# Minibinder variants against a salmon kininogen domain

The target was the kininogen-type cystatin domain of Salmo salar kininogen.

Target sequence: CDDKDVEAAVDLALVKYNQKLPYGNQLALYQILESSKAQNDSCTQYFVEFNSRVTDCPAGGDKVWRDCDYLPTGNKVPRPCKATVHMSETDKKVLAVFCDPVEAP

Starting binder: QEGEFTYIDLESAKGYKRPALTMAYLIAIRSIIEMAREERDLKQILKFLNEYEKWLKKEFPKKEFQKLKKEIDSLKRLIRRKIAAIRRAQ

All structures, and every verdict on whether a mutation helped or hurt binding, were computed rather than measured.

## Step 1: aspartate in place of Tyr7, phenylalanine of Ser12, methionine of Ile29, tryptophan of Ile32

The modelled interface deteriorated sharply, and the start remained the running best. No reliable pose emerged. Stripping the binder strand's Tyr7 ring from target Lys16, Lys20, Val94 and Val97 may have contributed, but no mutation was isolated.

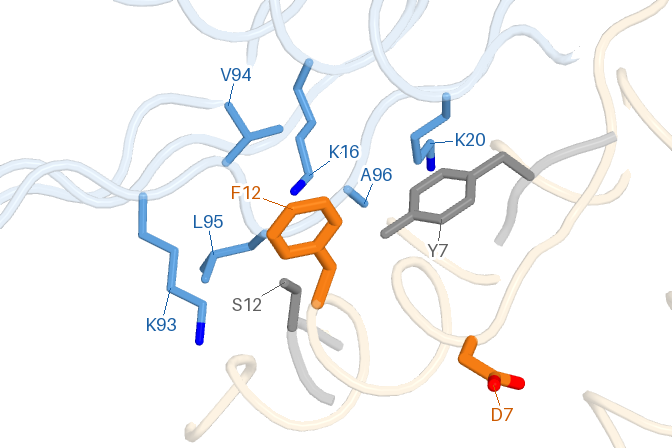
Phe12 and Asp7 near target Lys16, Lys20 and Lys93, with the old binder overlaid on the new pose (old side chains gray, new orange, target blue). Dashes in these pictures mark polar contacts in a single prediction; the text counts only contacts that most of the models share.

## Step 2: isoleucine in place of Glu2, tyrosine of Phe5 and Arg37, aspartate of Tyr7

This set made the modelled interface far worse. Asp7 formed salt bridges with target Lys16 and Lys20 but lost the valine packing, while Tyr37 gave up the salt bridge to target Asp100. The new charge pairs apparently could not compensate.

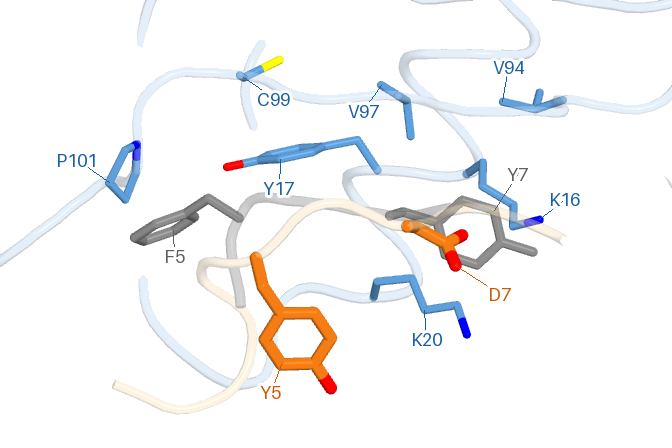
Asp7 and Tyr5 with target Lys16, Tyr17 and Lys20.

## Step 3: proline in place of Ala24, phenylalanine of Tyr25 and Ala28, valine of Ile32

The modelled interface deteriorated. In the binder's second helix, Phe28 reached more target residues, but Phe25 lost its hydrogen bonds to target Gln45 and Leu95. Proline may also have strained the helix.

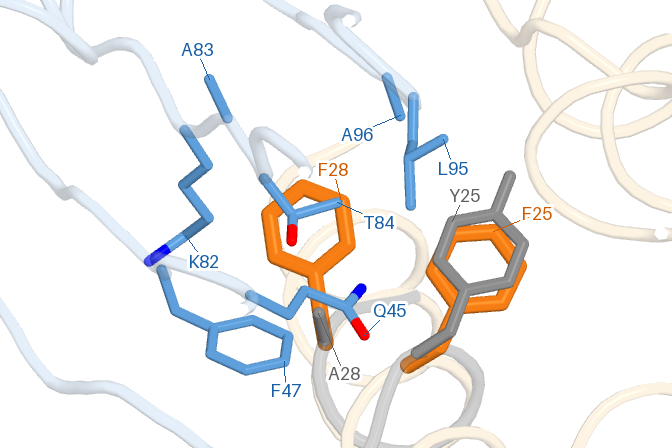
Phe28 and Phe25 with target Phe47, Thr84 and Leu95.

## Step 4: tryptophan in place of Thr6, leucine of Asp41

The modelled interface held about level, and neither mutation was kept. Both positions, in the strand and third helix, lay against target Phe98 before and after, so greater hydrophobicity seemed to add little.

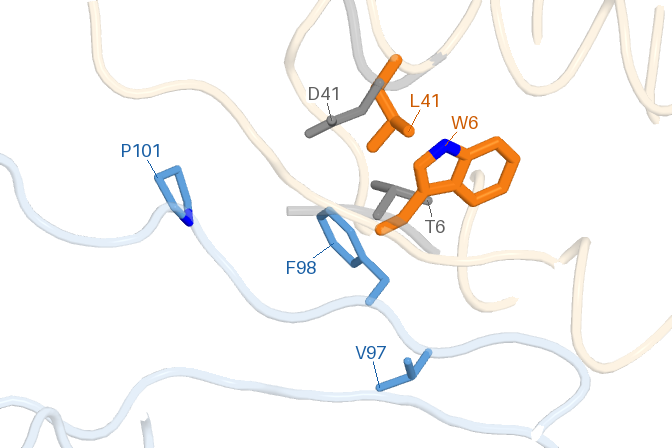
Trp6 and Leu41 around target Phe98.

## Step 5: alanine in place of Tyr25, valine of Ala36

Here the modelled interface worsened. Loop residue Val36 settled against target Phe98, but Ala25 no longer reached target Thr84 and Leu95, probably leaving a gap where the ring had been.

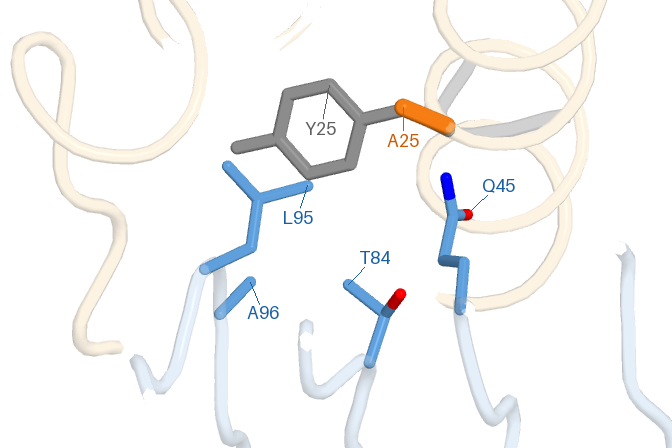
Ala25 with target Gln45, Thr84 and Leu95.

## Step 6: tyrosine in place of Phe5 and Ser12, valine of Ala13 and Ala28

The modelled interface deteriorated severely, leaving no dependable pose. Phe5 had rested on target Tyr17, and Ala28 on target Phe47 and Thr84. Every mutation added bulk, so crowding was a plausible cause.

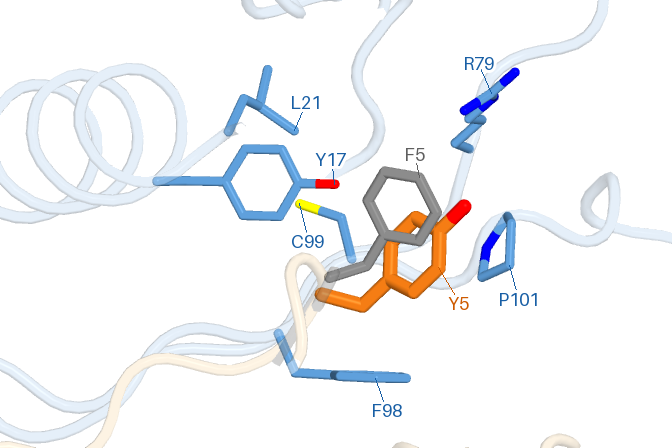
Tyr5 with target Tyr17, Leu21 and Phe98.

## Step 7: phenylalanine in place of Asp9, valine of Ile32, tryptophan of Glu38

The modelled interface probably deteriorated. The pose shifted: strand position 9 switched its backbone pairing from target Leu95 to Val97, and its new ring occupied Tyr7's site. The two aromatics may have competed for one patch.

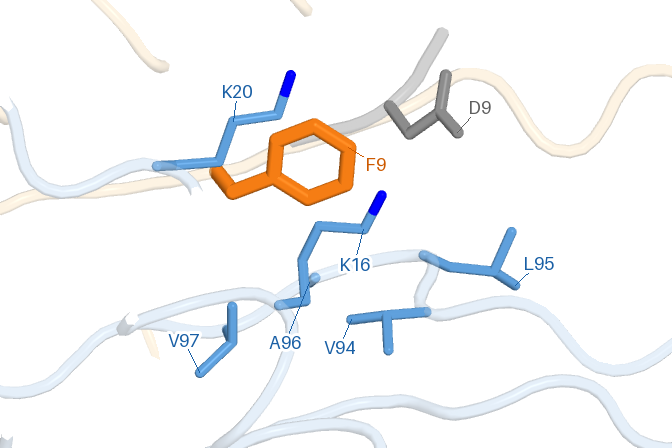
Phe9 with target Lys16, Val94 and Val97, the old binder overlaid on the new pose.

## Step 8: tryptophan in place of Ala13, tyrosine of Ile29

A large deterioration of the modelled interface followed, and the binder could not be placed confidently. These helical positions had only grazed target Leu95 and Ala96, and perhaps lacked room for rings.

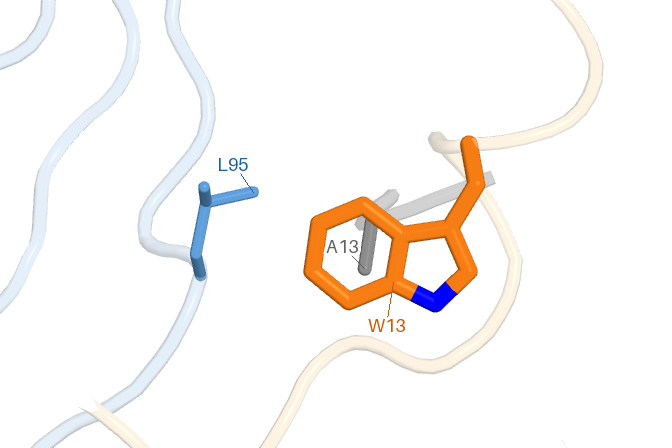
Trp13 with target Leu95.

## Step 9: valine in place of Gln1, alanine of Ile32, tyrosine of Glu38

The modelled interface fared far worse, with no trustworthy pose. Loop residues Gln1 and Glu38 had been peripheral, making the loss of Ile32's packing against target Phe98 a likelier, though unisolated, cause.

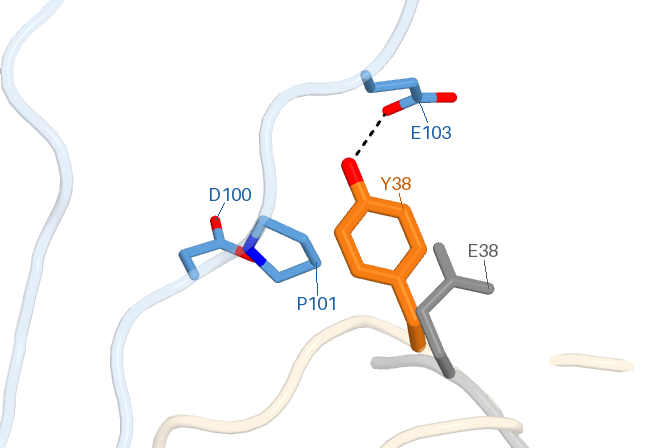
Tyr38 with target Asp100, Pro101 and Glu103.

## Step 10: phenylalanine in place of Thr6 and Ala28

The modelled interface deteriorated greatly, and the pose became uncertain. Because position 6 had accepted tryptophan, suspicion fell on position 28, where alanine already fitted against target Phe47 and Thr84.

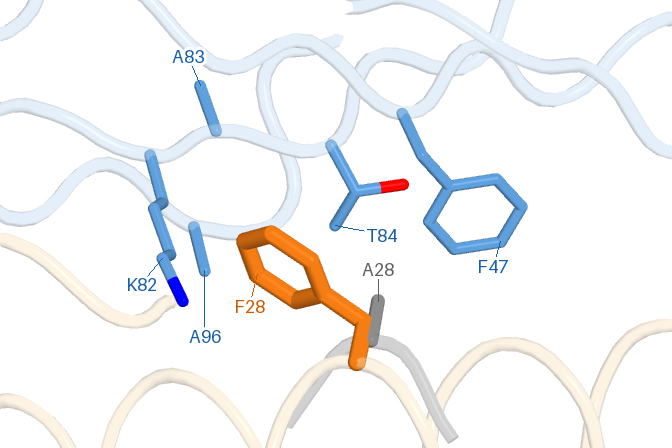
Phe28 with target Phe47, Lys82 and Thr84.

## Step 11: asparagine in place of Thr6, tyrosine of Ser12

This pair probably worsened the modelled interface. Asn6 added a hydrogen bond to target Cys99, and Tyr12, in the first helix, bonded to target His86 and Asp91. Packing on target Val94 and Cys81 was lost elsewhere, but the contacts did not clearly explain the result.

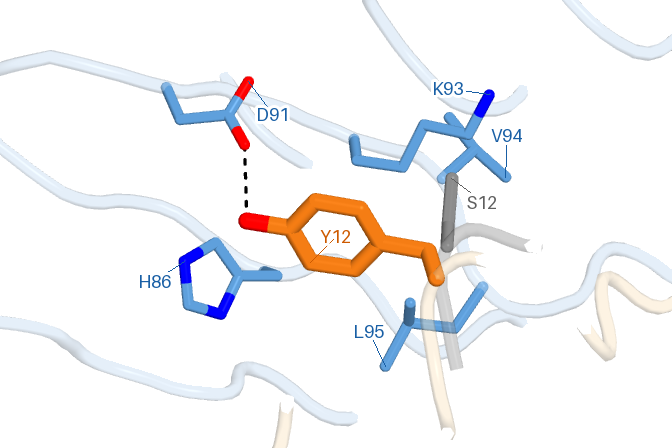
Tyr12 with target His86, Asp91 and Lys93.

## Step 12: asparagine in place of Glu2, alanine of Glu4 and Ser12, leucine of Thr6

The modelled interface improved, and this variant became the running best. In the opening loop, position 2 moved its hydrogen bond from target Tyr23 to the Asn25 backbone, and Ala4 nestled against target Phe98 and Pro101. Leu6 and Ala12 kept the contacts with target Phe98 and Lys93.

Although Tyr25 lost its hydrogen bond to target Leu95, Ile8 gained packing on target Ala96, and Phe5 a backbone bond with target Cys99. Longer strand pairing may explain the gain, which could not be assigned to one mutation.

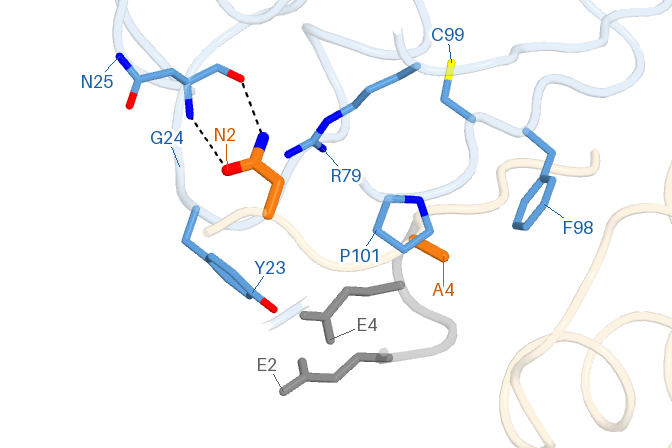
Asn2 and Ala4 with target Asn25, Phe98 and Pro101, the old binder overlaid on the new pose.

## Step 13: aspartate in place of Asn2, tryptophan of Tyr25

Against the new running best, the modelled interface deteriorated. Trp25 retained tyrosine's contacts, while Asp2 left target Asn25 for a salt bridge with target Arg79. That move may have pulled Ala4 off target Phe98, and Phe5 off target Leu21 and Pro22.

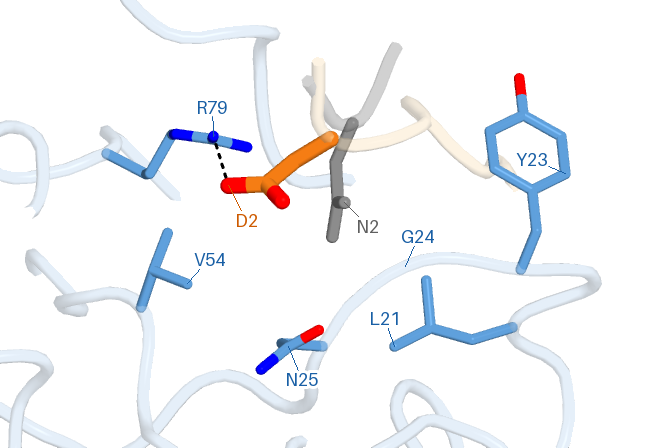
Asp2 with target Asn25, Val54 and Arg79.

## Step 14: isoleucine in place of Tyr16, leucine of Ile29

The modelled interface improved, and both mutations were carried forward. Loop residue Ile16 stayed on target Leu95 but shed tyrosine's contacts with target Gln45 and His86. Leu29, like isoleucine, only brushed target Ala96. An aliphatic side chain suits a leucine partner, but the contacts left the gain unexplained.

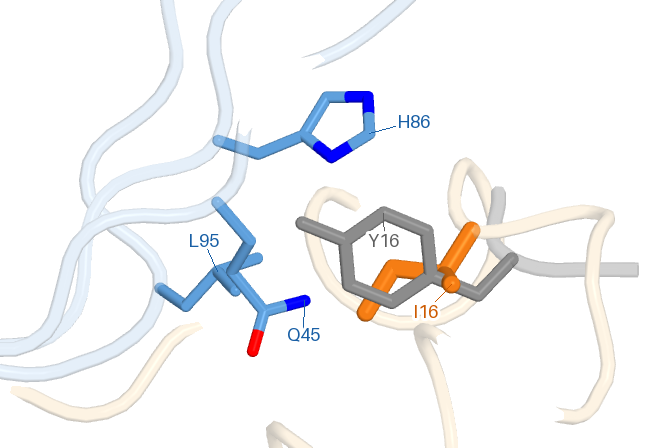
Ile16 with target Gln45, His86 and Leu95.

## Step 15: serine in place of Arg18, lysine of Ala20, phenylalanine of Tyr25

A slight improvement in the modelled interface made this the running best. Ser18 remained marginal, while binder Lys20 reached the backbone of target Gln39 with a hydrogen bond that alanine lacked. Phe25 still covered target Thr84 and Leu95. Tyrosine's hydroxyl was probably dispensable by then, its bond having gone in step 12.

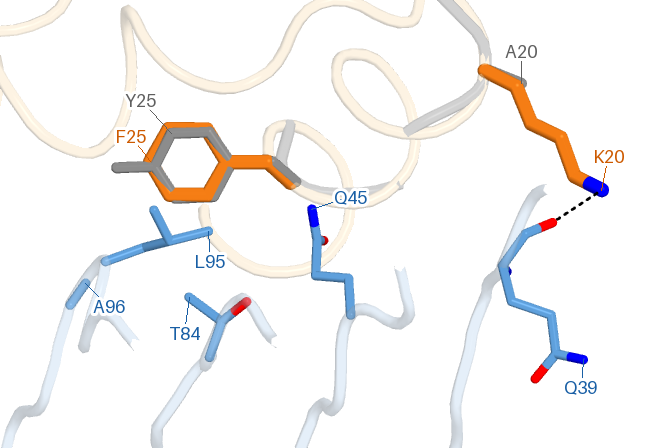
Binder Phe25 and Lys20 with target Gln39, Thr84 and Leu95.

## Step 16: phenylalanine in place of Gln1, leucine of Gly3

The modelled interface deteriorated. Phe1 met target Asn25, and Leu3 target Leu21 and Tyr23, but Ala4 left target Phe98 and Asp100, and Phe5 lost its backbone bond to target Cys99. The bulkier loop seemingly peeled away the strand's end.

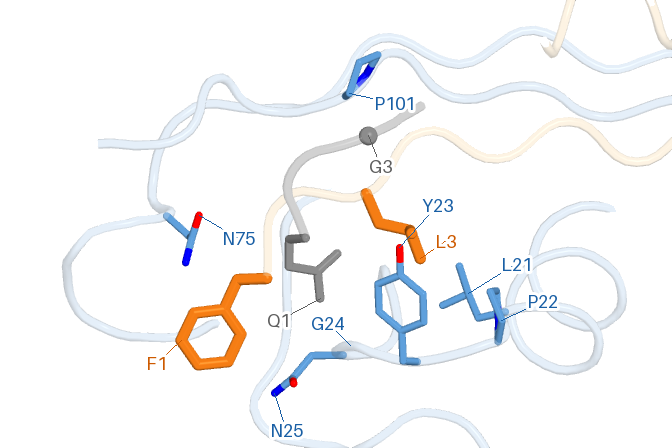
Phe1 and Leu3 with target Leu21, Tyr23 and Asn25.

## The overall best

The step 15 design, carrying the mutations of steps 12, 14 and 15, ranked far above the start and had a confidently predicted interface.

Final binder: QNGAFLYIDLEAAKGIKSPKLTMAFLIALRSIIEMAREERDLKQILKFLNEYEKWLKKEFPKKEFQKLKKEIDSLKRLIRRKIAAIRRAQ

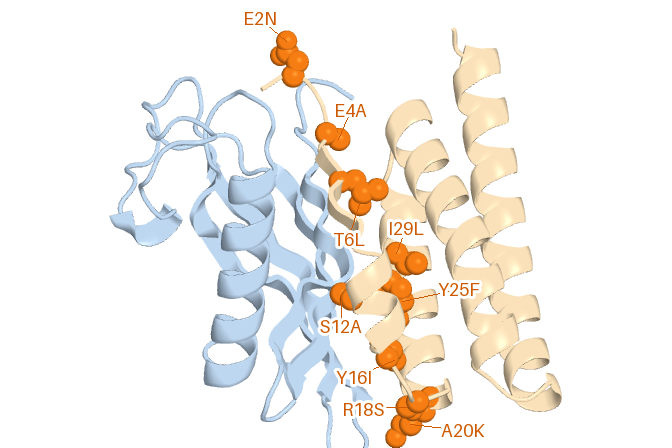
The final complex, with the target pale blue, the binder pale orange and mutated side chains as orange spheres.

## What this target wants

The predictions favored a binder strand pairing its backbone at positions 5, 7 and 9 with target Cys99, Val97 and Leu95. Rings suited two sites: Phe5 against target Tyr17, and Tyr7 across target Lys16, Lys20, Val94 and Val97.

On the second helix, they favored an aromatic at 25 over target Thr84 and Leu95, and alanine at 28 against target Phe47. Nonpolar Ala4, Leu6, Ile32 and Met35 surrounded target Phe98, Ile16 covered target Leu95, and Arg37 paired with target Asp100.

They disfavored variants with aspartate at 2 or 7, an aromatic at 9, alanine at 25, or added bulk at 1, 3, 12, 13 or 28. These mutations came in groups, so each warning is tentative, but extra contacts rarely paid when the strand's existing fit was disturbed.